Q: What surface does this nanobody cover on its target, an AraC family transcriptional regulator from a Gemmatimonadota bacterium?

Target: MSFTEAINFFLAACPGPSMAQAGLHVAALQAVKGIPGLDPKGSVTPERGESDAGSYLWSARQIGDRLNSSAEYLTRTAGKHGYSFARALRWIRFLHAMALLAEGCRVETVAYRLGFSDIAGWSRFTKRLVGRSPRQLPKVPLEIWIRKAVDDVFFGVPASREPRDRGTKVRK

Starting nanobody: QVQLQESGGGLVQAGGSLRLSCAASGNVSSIHSMGWYRQAPGKEREFVAGIRSRRTNYADSVKGRFTISRDNAKNTVYLQMNSLKPEDTAVYYCAALSLEERRYYWGQGTQVTVSS

Co-folded model of the target and the binder:
Amino acid sequence: MSFTEAINFFLAACPGPSMAQAGLHVAALQAVKGIPGLDPKGSVTPERGESDAGSYLWSARQIGDRLNSSAEYLTRTAGKHGYSFARALRWIRFLHAMALLAEGCRVETVAYRLGFSDIAGWSRFTKRLVGRSPRQLPKVPLEIWIRKAVDDVFFGVPASREPRDRGTKVRK
Amino acid sequence: QVQLQESGGGLVQAGGSLRLSCAASGNVSSIHSMGWYRQAPGKEREFVAGIRSRRTNYADSVKGRFTISRDNAKNTVYLQMNSLKPEDTAVYYCAALSLEERRYYWGQGTQVTVSS
Repeated sequence: MSFTEAINFFLAACPGPSMAQAGLHVAALQAVKGIPGLDPKGSVTPERGESDAGSYLWSARQIGDRLNSSAEYLTRTAGKHGYSFARALRWIRFLHAMALLAEGCRVETVAYRLGFSDIAGWSRFTKRLVGRSPRQLPKVPLEIWIRKAVDDVFFGVPASREPRDRGTKVRK
Repeated sequence: QVQLQESGGGLVQAGGSLRLSCAASGNVSSIHSMGWYRQAPGKEREFVAGIRSRRTNYADSVKGRFTISRDNAKNTVYLQMNSLKPEDTAVYYCAALSLEERRYYWGQGTQVTVSS
């Protein structure tokens, strides 16, 4: 599954139409443009901090500003559609990281392309989201990460546990 | 392909109860989760409740009043609606998310009308 297919798949799970869905599309388009070969301008330099508003929008505030809206409105609107806007953004950012790793990007390069000031920031983000550091991430199909994203975003199921079928594994 | 059929809507007085049903057929093994949405006239469709395995999620406006449940043998999801209010008046839609097919499936909707 390509990154573009994975991101469209995840967006289809976050129903609309709504301002929240429009906000997720902004983040998704930004992530697609950041993959090598899709948009060369998507590159991120190592010394760049949080800076270029046109380059990276990973917070509800930043996306709200782009849409002439607010973080509060995006969050409330996503809630009316059954999901957490902030968690959905984190998963889009994570899927982007997985696509960059699959393209052969080094861990340091991925951190800066995701808009972290250093690897420690990316490590904290990844550990909070999926319970592992970037170097400890299992090589699994993107479908596995999308299933965990939907479970987290809609049902509050922490993805920090190992990916497994809890019910089926007990019986076999 | 998944088909969804809602039933159980109707007219009820404020404070009353209704139970909606949604029967799924076709490629039901592809369904990841099911739920209920509603749309009042002139308003956007909004989430009501969702269920996946034994996990549930509710809109804040219905917590404590509505209960979603599933009968796996019948591939049917239920919405028990108690303490109904006039603002609950809407067309209620059953939805099923198929991650395998990468899409939502929707029922035709069932009208719920709560009179004061």

A: It covers a largely helical patch, where target Phe9, Ala13, Val150 and Phe155 offer nonpolar surface beside the charged Arg147 and Asp151. All three CDR loops take part, and framework Phe47 lies against target Lys80 to Gly82. Numbering is sequential along each chain, with no antibody scheme. The structures and binding outcomes are all computed, and none has been measured.

Q: What happens with binder Glu100 to Arg and Arg102 to Tyr, both in CDR3?

A: Predicted binding is much weaker. Glu100 has no lasting target contact, while Arg102 rests against target Phe9. The variant has no reliable placement on the target, so its new contacts are unknown and the starting design stays.

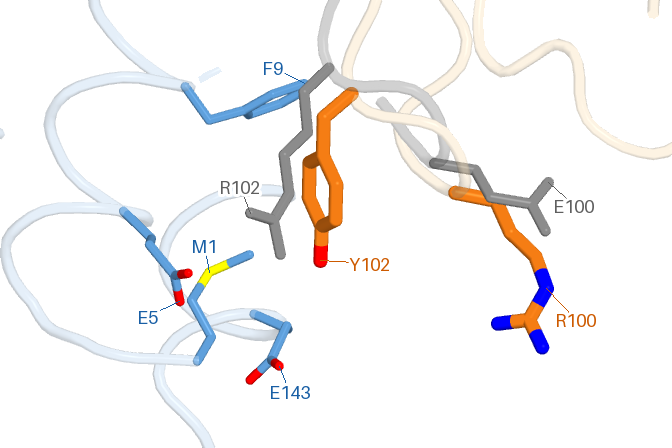
Arg102 to Tyr and Glu100 to Arg near target Phe9 and Glu143, with old side chains gray, new ones orange and target residues blue. The close-ups each come from a single predicted structure, whose polar contacts are dashed; a bond that most other predictions lack is treated as absent in the text.

Q: And Arg52 to Asp with Asn57 to Trp, in CDR2?

A: This variant underperforms badly in silico, with no convincing pose. Arg52 forms a salt bridge with target Asp151, which an aspartate would probably repel. Asn57 hydrogen-bonds to the backbone of target Gly82 and Phe154, a role bulky tryptophan may be unable to fill.

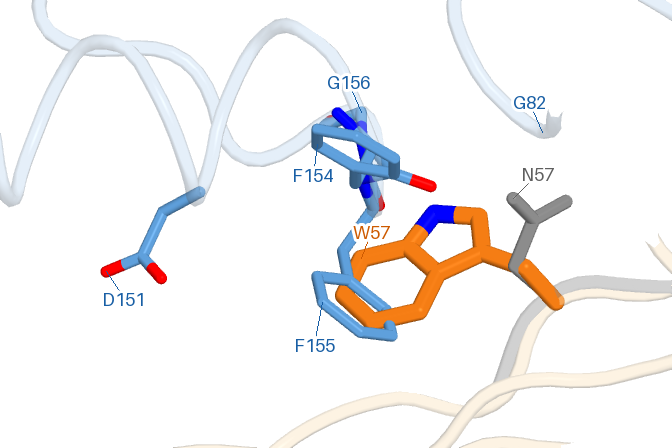
Asn57 to Trp, overlaid on the earlier pose, near target Gly82, Phe154 and Phe155.

Q: What about Arg55 to Ser in CDR2, with Arg102 to Tyr?

A: Predicted binding is far weaker, and the docking is uncertain. Arg55 lies along target Phe155 and Val157, and serine is probably too short to cover them, though the change at 102 could also be responsible.

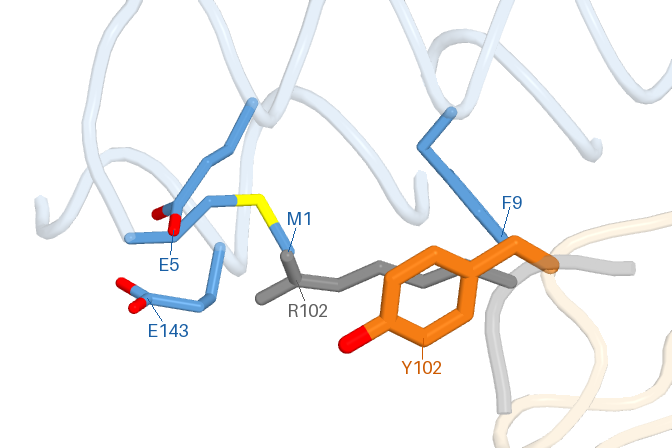
Arg102 to Tyr near target Glu5, Phe9 and Glu143.

Q: How does Ile51 to Val in CDR2 fare with Arg102 to Glu?

A: It underperforms heavily in silico and finds no dependable pose. Ile51 only grazes target Phe155. The charge reversal seems the likelier cause, since it puts an acid near target Glu5 and Glu143.

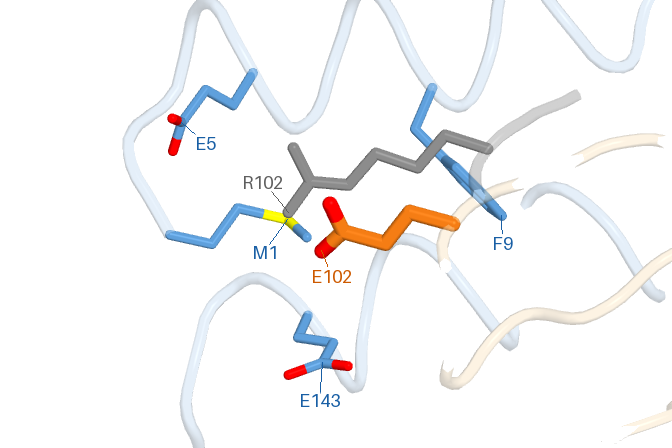
Arg102 to Glu near target Glu5, Phe9 and Glu143.

Q: Suppose Asn57 to Trp comes with Leu99 to Asp in CDR3?

A: Predicted binding is much weaker, with the complex left unresolved. Leu99 nestles against target Phe9 and Arg147, and burying a carboxylate beside that aromatic ring may be costly. Asn57's hydrogen bonds are at risk too.

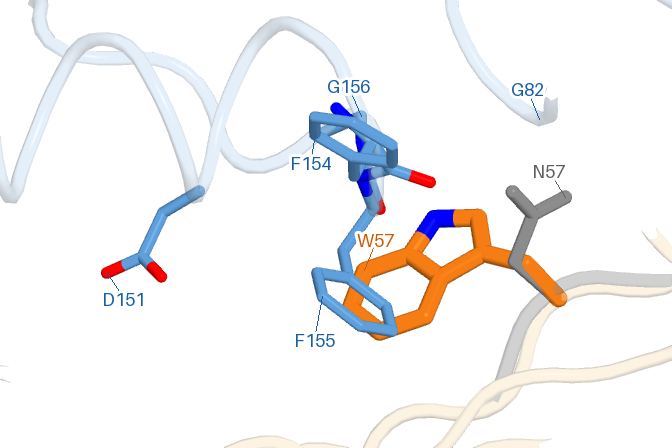
Asn57 to Trp, superimposed on the earlier pose, near target Gly82 and Phe154.

Q: What of Gly50 to Pro in CDR2, with Leu99 to Ile?

A: The pair substantially underperforms in silico, yielding no trustworthy pose. Gly50 just brushes target Phe155, so lost contact explains little. Proline may distort the strand, or isoleucine's branching may fit poorly against target Phe9.

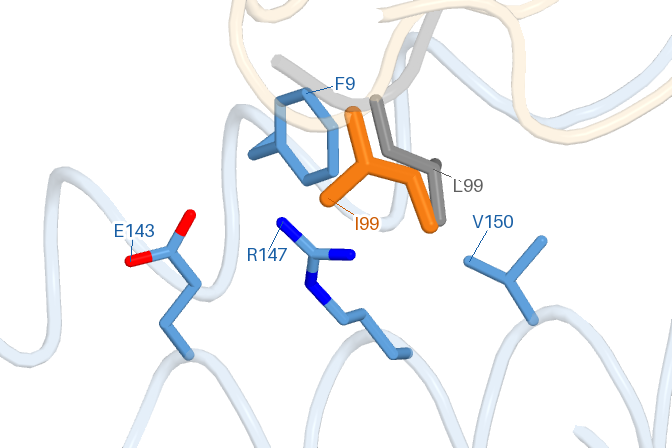
Leu99 to Ile near target Phe9, Arg147 and Val150.

Q: And Leu97 to Ile in CDR3, with Arg102 to Tyr?

A: Predicted binding comes out far weaker, and no clear pose emerges. Leu97 sits against target Ala13, a fit that shifting the branch point could disturb. Tyr102 also recurs, but always with another mutation, so its share is uncertain.

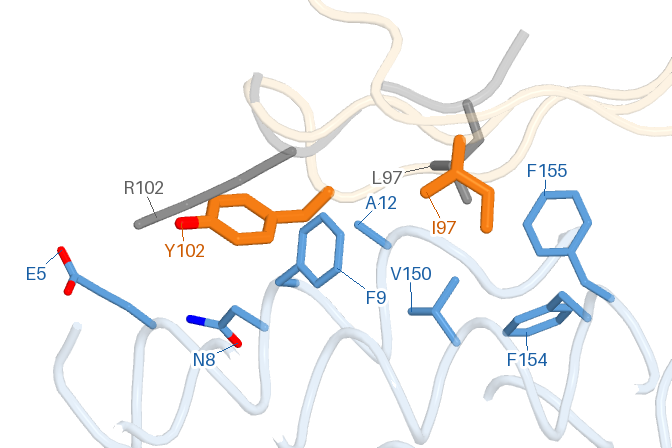
Arg102 to Tyr and Leu97 to Ile near target Phe9, Ala12 and Val150.

Q: What does Arg55 to Leu do alongside Leu99 to Gly?

A: It underperforms by a wide margin in silico, without a settled pose. Leucine could plausibly cover target Phe155 and Val157 as Arg55 does, whereas glycine leaves no side chain to meet target Phe9 and Arg147.

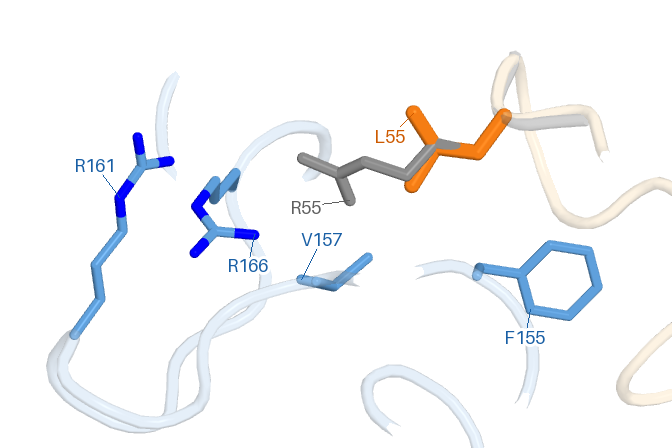
Arg55 to Leu, placed on the earlier pose, near target Phe155 and Val157.

Q: How about Gly50 to Trp and Arg102 to Leu?

A: Much weaker binding is predicted, and the placement is unreliable. Tryptophan may not fit where glycine sits near target Phe155. Leucine could suit target Phe9, but it gives up a positive charge near acidic target residues.

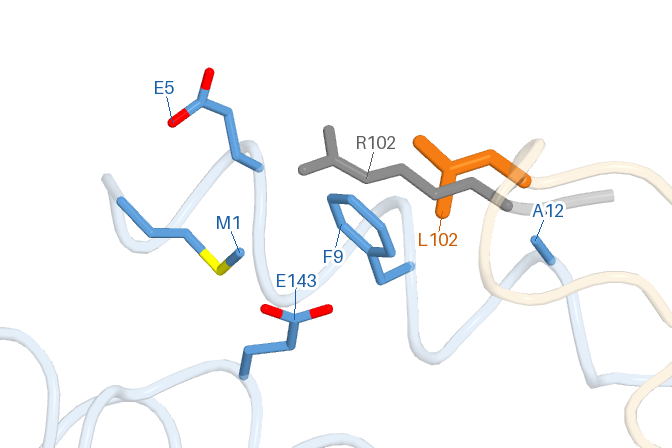
Arg102 to Leu near target Met1, Phe9 and Glu143.

Q: What about Arg102 to Lys with Tyr104 to Phe, also in CDR3?

A: The variant severely underperforms in silico and lacks a credible pose. Tyr104 touches target Ala13 and Pro15 and hydrogen-bonds to the Ala13 backbone, which phenylalanine's side chain cannot do. Lysine keeps the charge but may stack less well on target Phe9.

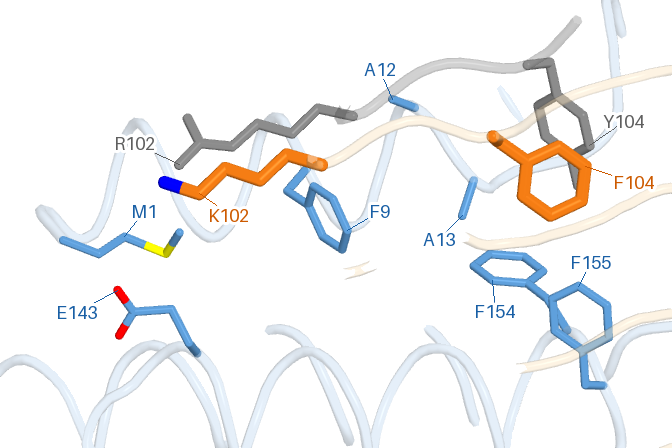
Tyr104 to Phe and Arg102 to Lys near target Phe9, Ala13 and Phe154.

Q: And Arg55 to Leu combined with Leu97 to Ile?

A: Predicted binding is weaker, though less drastically. Leu55 still covers target Phe155 and Val157, but Ile97 loses target Ala13 and only skims Phe9 and Val150. That looser fit may outweigh a new salt bridge from binder Arg102 to target Glu5. Since a pose survives here, Tyr102 and Gly99 look the likelier causes of the earlier collapses involving these mutations.

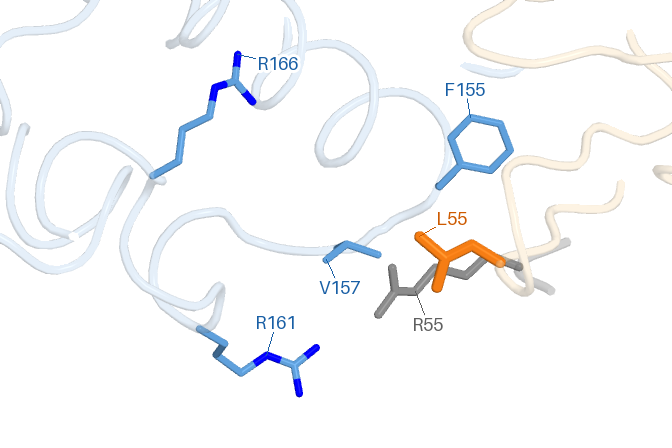
Arg55 to Leu near target Phe155 and Val157.

Q: What follows from Arg55 to Tyr and Leu97 to Ser?

A: In silico it greatly underperforms the starting design, with no firm pose. Small, polar serine probably cannot replace leucine against target Ala13, and whether tyrosine suits target Phe155 and Val157 stays unknown.

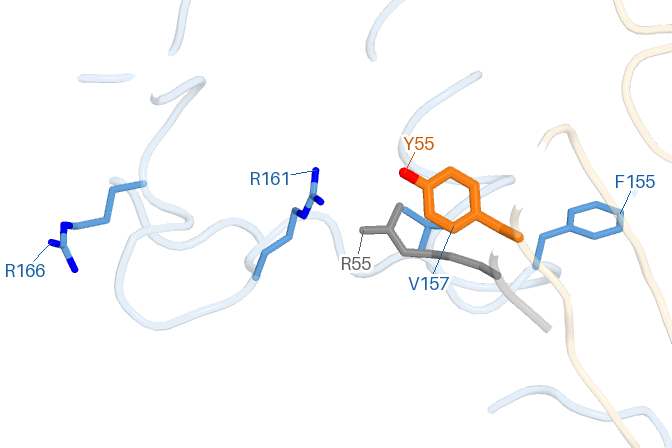
Arg55 to Tyr near target Phe155 and Val157.

Q: How does Val28 to Thr in CDR1 fare with Tyr104 to Trp?

A: It outperforms the starting design in silico and becomes the best design so far, so both mutations carry forward. Position 28 makes no consistent target contact either way. Trp104 keeps the hydrogen bond to the target Ala13 backbone and the contact with that residue, while trading Pro15 for Phe154. A larger ring that still donates a hydrogen bond plausibly explains the gain, although no variant isolates it.

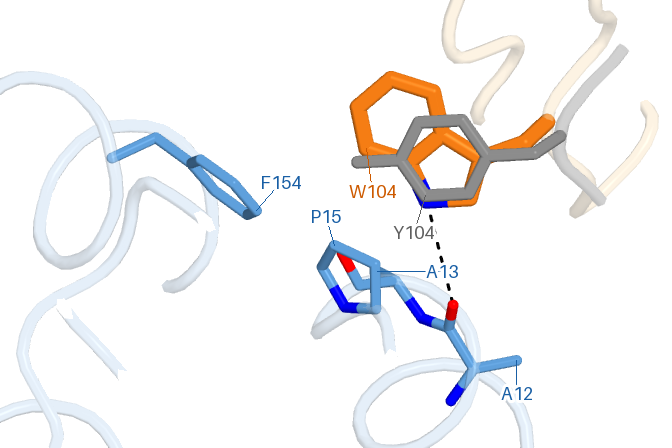
Tyr104 to Trp near target Ala13, Pro15 and Phe154.

Q: On that background, what about Gly50 to Asp and Arg52 to Tyr?

A: Predicted binding is far weaker than for the best design so far, and the pose becomes doubtful. Arg52 pairs with target Asp151 and leans on Phe155, though it sits near the like-charged Arg147. Tyrosine may be too bulky there, and Asp50 may bury a charge near Phe155.

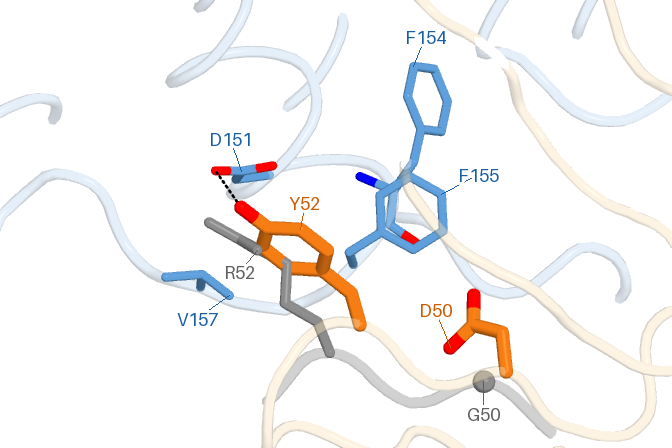
Arg52 to Tyr and Gly50 to Asp near target Asp151 and Phe155.

Q: And Leu97 to Met with Leu99 to His?

A: This pair underperforms sharply in silico, leaving no usable pose. The leucines meet target Ala13, Phe9 and Arg147. Flexible methionine may fit less snugly, and histidine may be too polar beside Phe9.

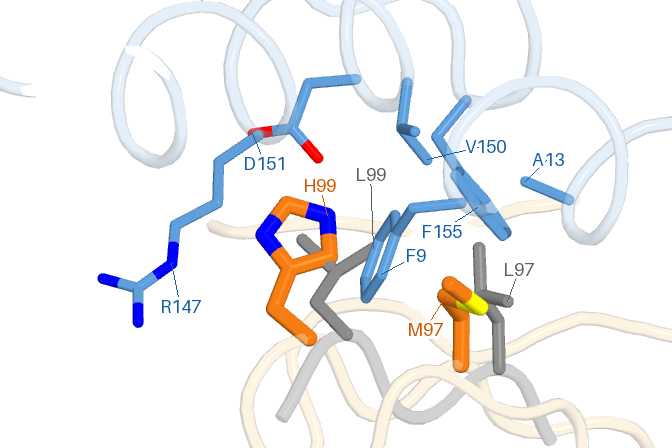
Leu99 to His and Leu97 to Met near target Phe9, Ala13 and Arg147.

Q: What happens with Leu97 to Arg and its CDR3 neighbor Arg103 to Asp?

A: Predicted binding is much weaker, with no secure docking. Arg103 has only marginal contact with target Phe9, so the more evident problem is a long, charged side chain replacing leucine against target Ala13.

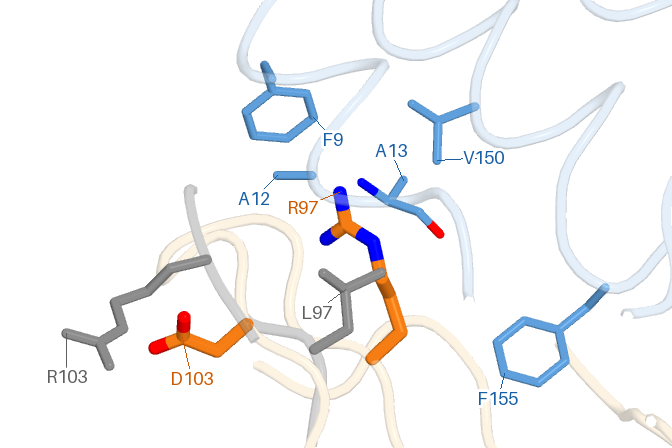
Leu97 to Arg and Arg103 to Asp near target Phe9, Ala13 and Val150.

Q: And if Leu97 to Arg comes with Arg102 to Ile?

A: It too underperforms heavily in silico and has no believable pose. In the best design so far, Arg102 lies against target Met1 and Phe9 and forms a salt bridge with Glu143. Isoleucine cannot make that bridge, and Arg97 again brings charge to a nonpolar spot.

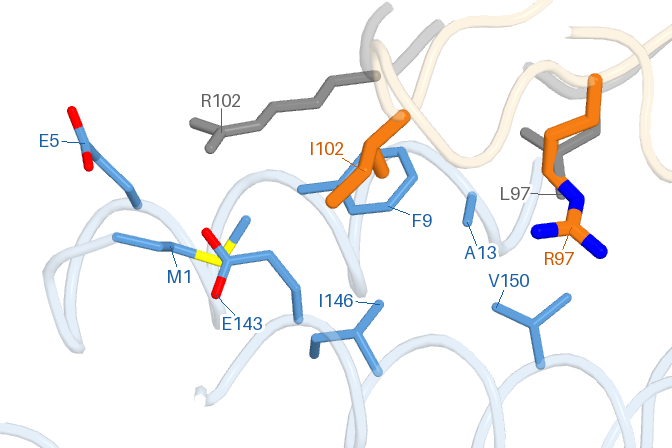
Arg102 to Ile and Leu97 to Arg, overlaid on the earlier pose, near target Phe9, Ala13 and Glu143.

Q: What about Arg52 to Asn with Leu99 to Phe?

A: Predicted binding is stronger, and both mutations are kept. Asn52 replaces the salt bridge to target Asp151 with a hydrogen bond, still touches Phe155, and removes the positive charge near Arg147. Phe99 retains target Phe9 and Arg147 and also reaches Ile146 and Val150. Binder Arg55 gains a hydrogen bond to the target Gly156 backbone. Less repulsion and fuller packing may both contribute.

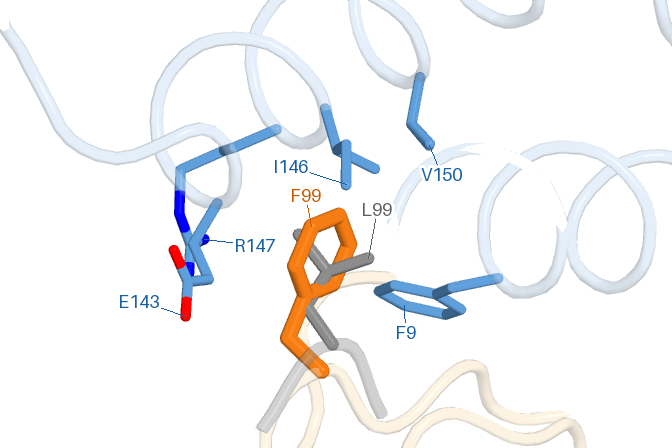
Leu99 to Phe near target Phe9, Ile146, Arg147 and Val150.

Q: Which design is best overall?

A: That one, carrying Thr28, Asn52, Phe99 and Trp104. Its interface is confidently modelled, and its predicted binding is much stronger than the starting design's.

Final nanobody: QVQLQESGGGLVQAGGSLRLSCAASGNTSSIHSMGWYRQAPGKEREFVAGINSRRTNYADSVKGRFTISRDNAKNTVYLQMNSLKPEDTAVYYCAALSFEERRWYWGQGTQVTVSS

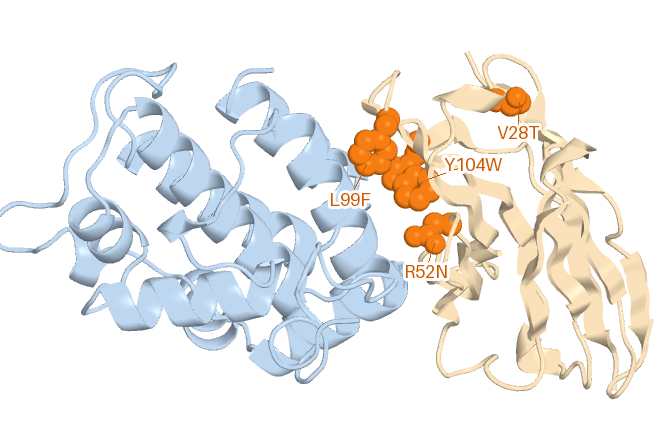
The whole final complex, with the target pale blue, the binder pale orange and the side chains that differ from the start as orange spheres.

Q: What does this target want from a binder?

A: The predictions favor hydrophobic CDR3 side chains: leucine at 97 against target Ala13 and Val150, phenylalanine at 99 between Phe9 and the helix bearing Ile146 and Val150, and tryptophan at 104, touching Phe154 and hydrogen-bonding to the Ala13 backbone. Arginine stays at 102, against target Met1 and Phe9.

They also favor hydrogen-bonding partners for target Asp151, here binder His32 and neutral Asn52, and for the target backbone, here Asn57. Binder Ser33, Asn52, Arg55 and Asn57 surround target Phe155, while framework Tyr37 and Phe47 hold the region around target His81.

They disfavor charged, polar or tiny residues at 97 and 99, an acid or bulky ring at 52, tryptophan at 57, and replacing Gly50 or Arg102. Because the mutations all come in pairs, each of these preferences remains an inference.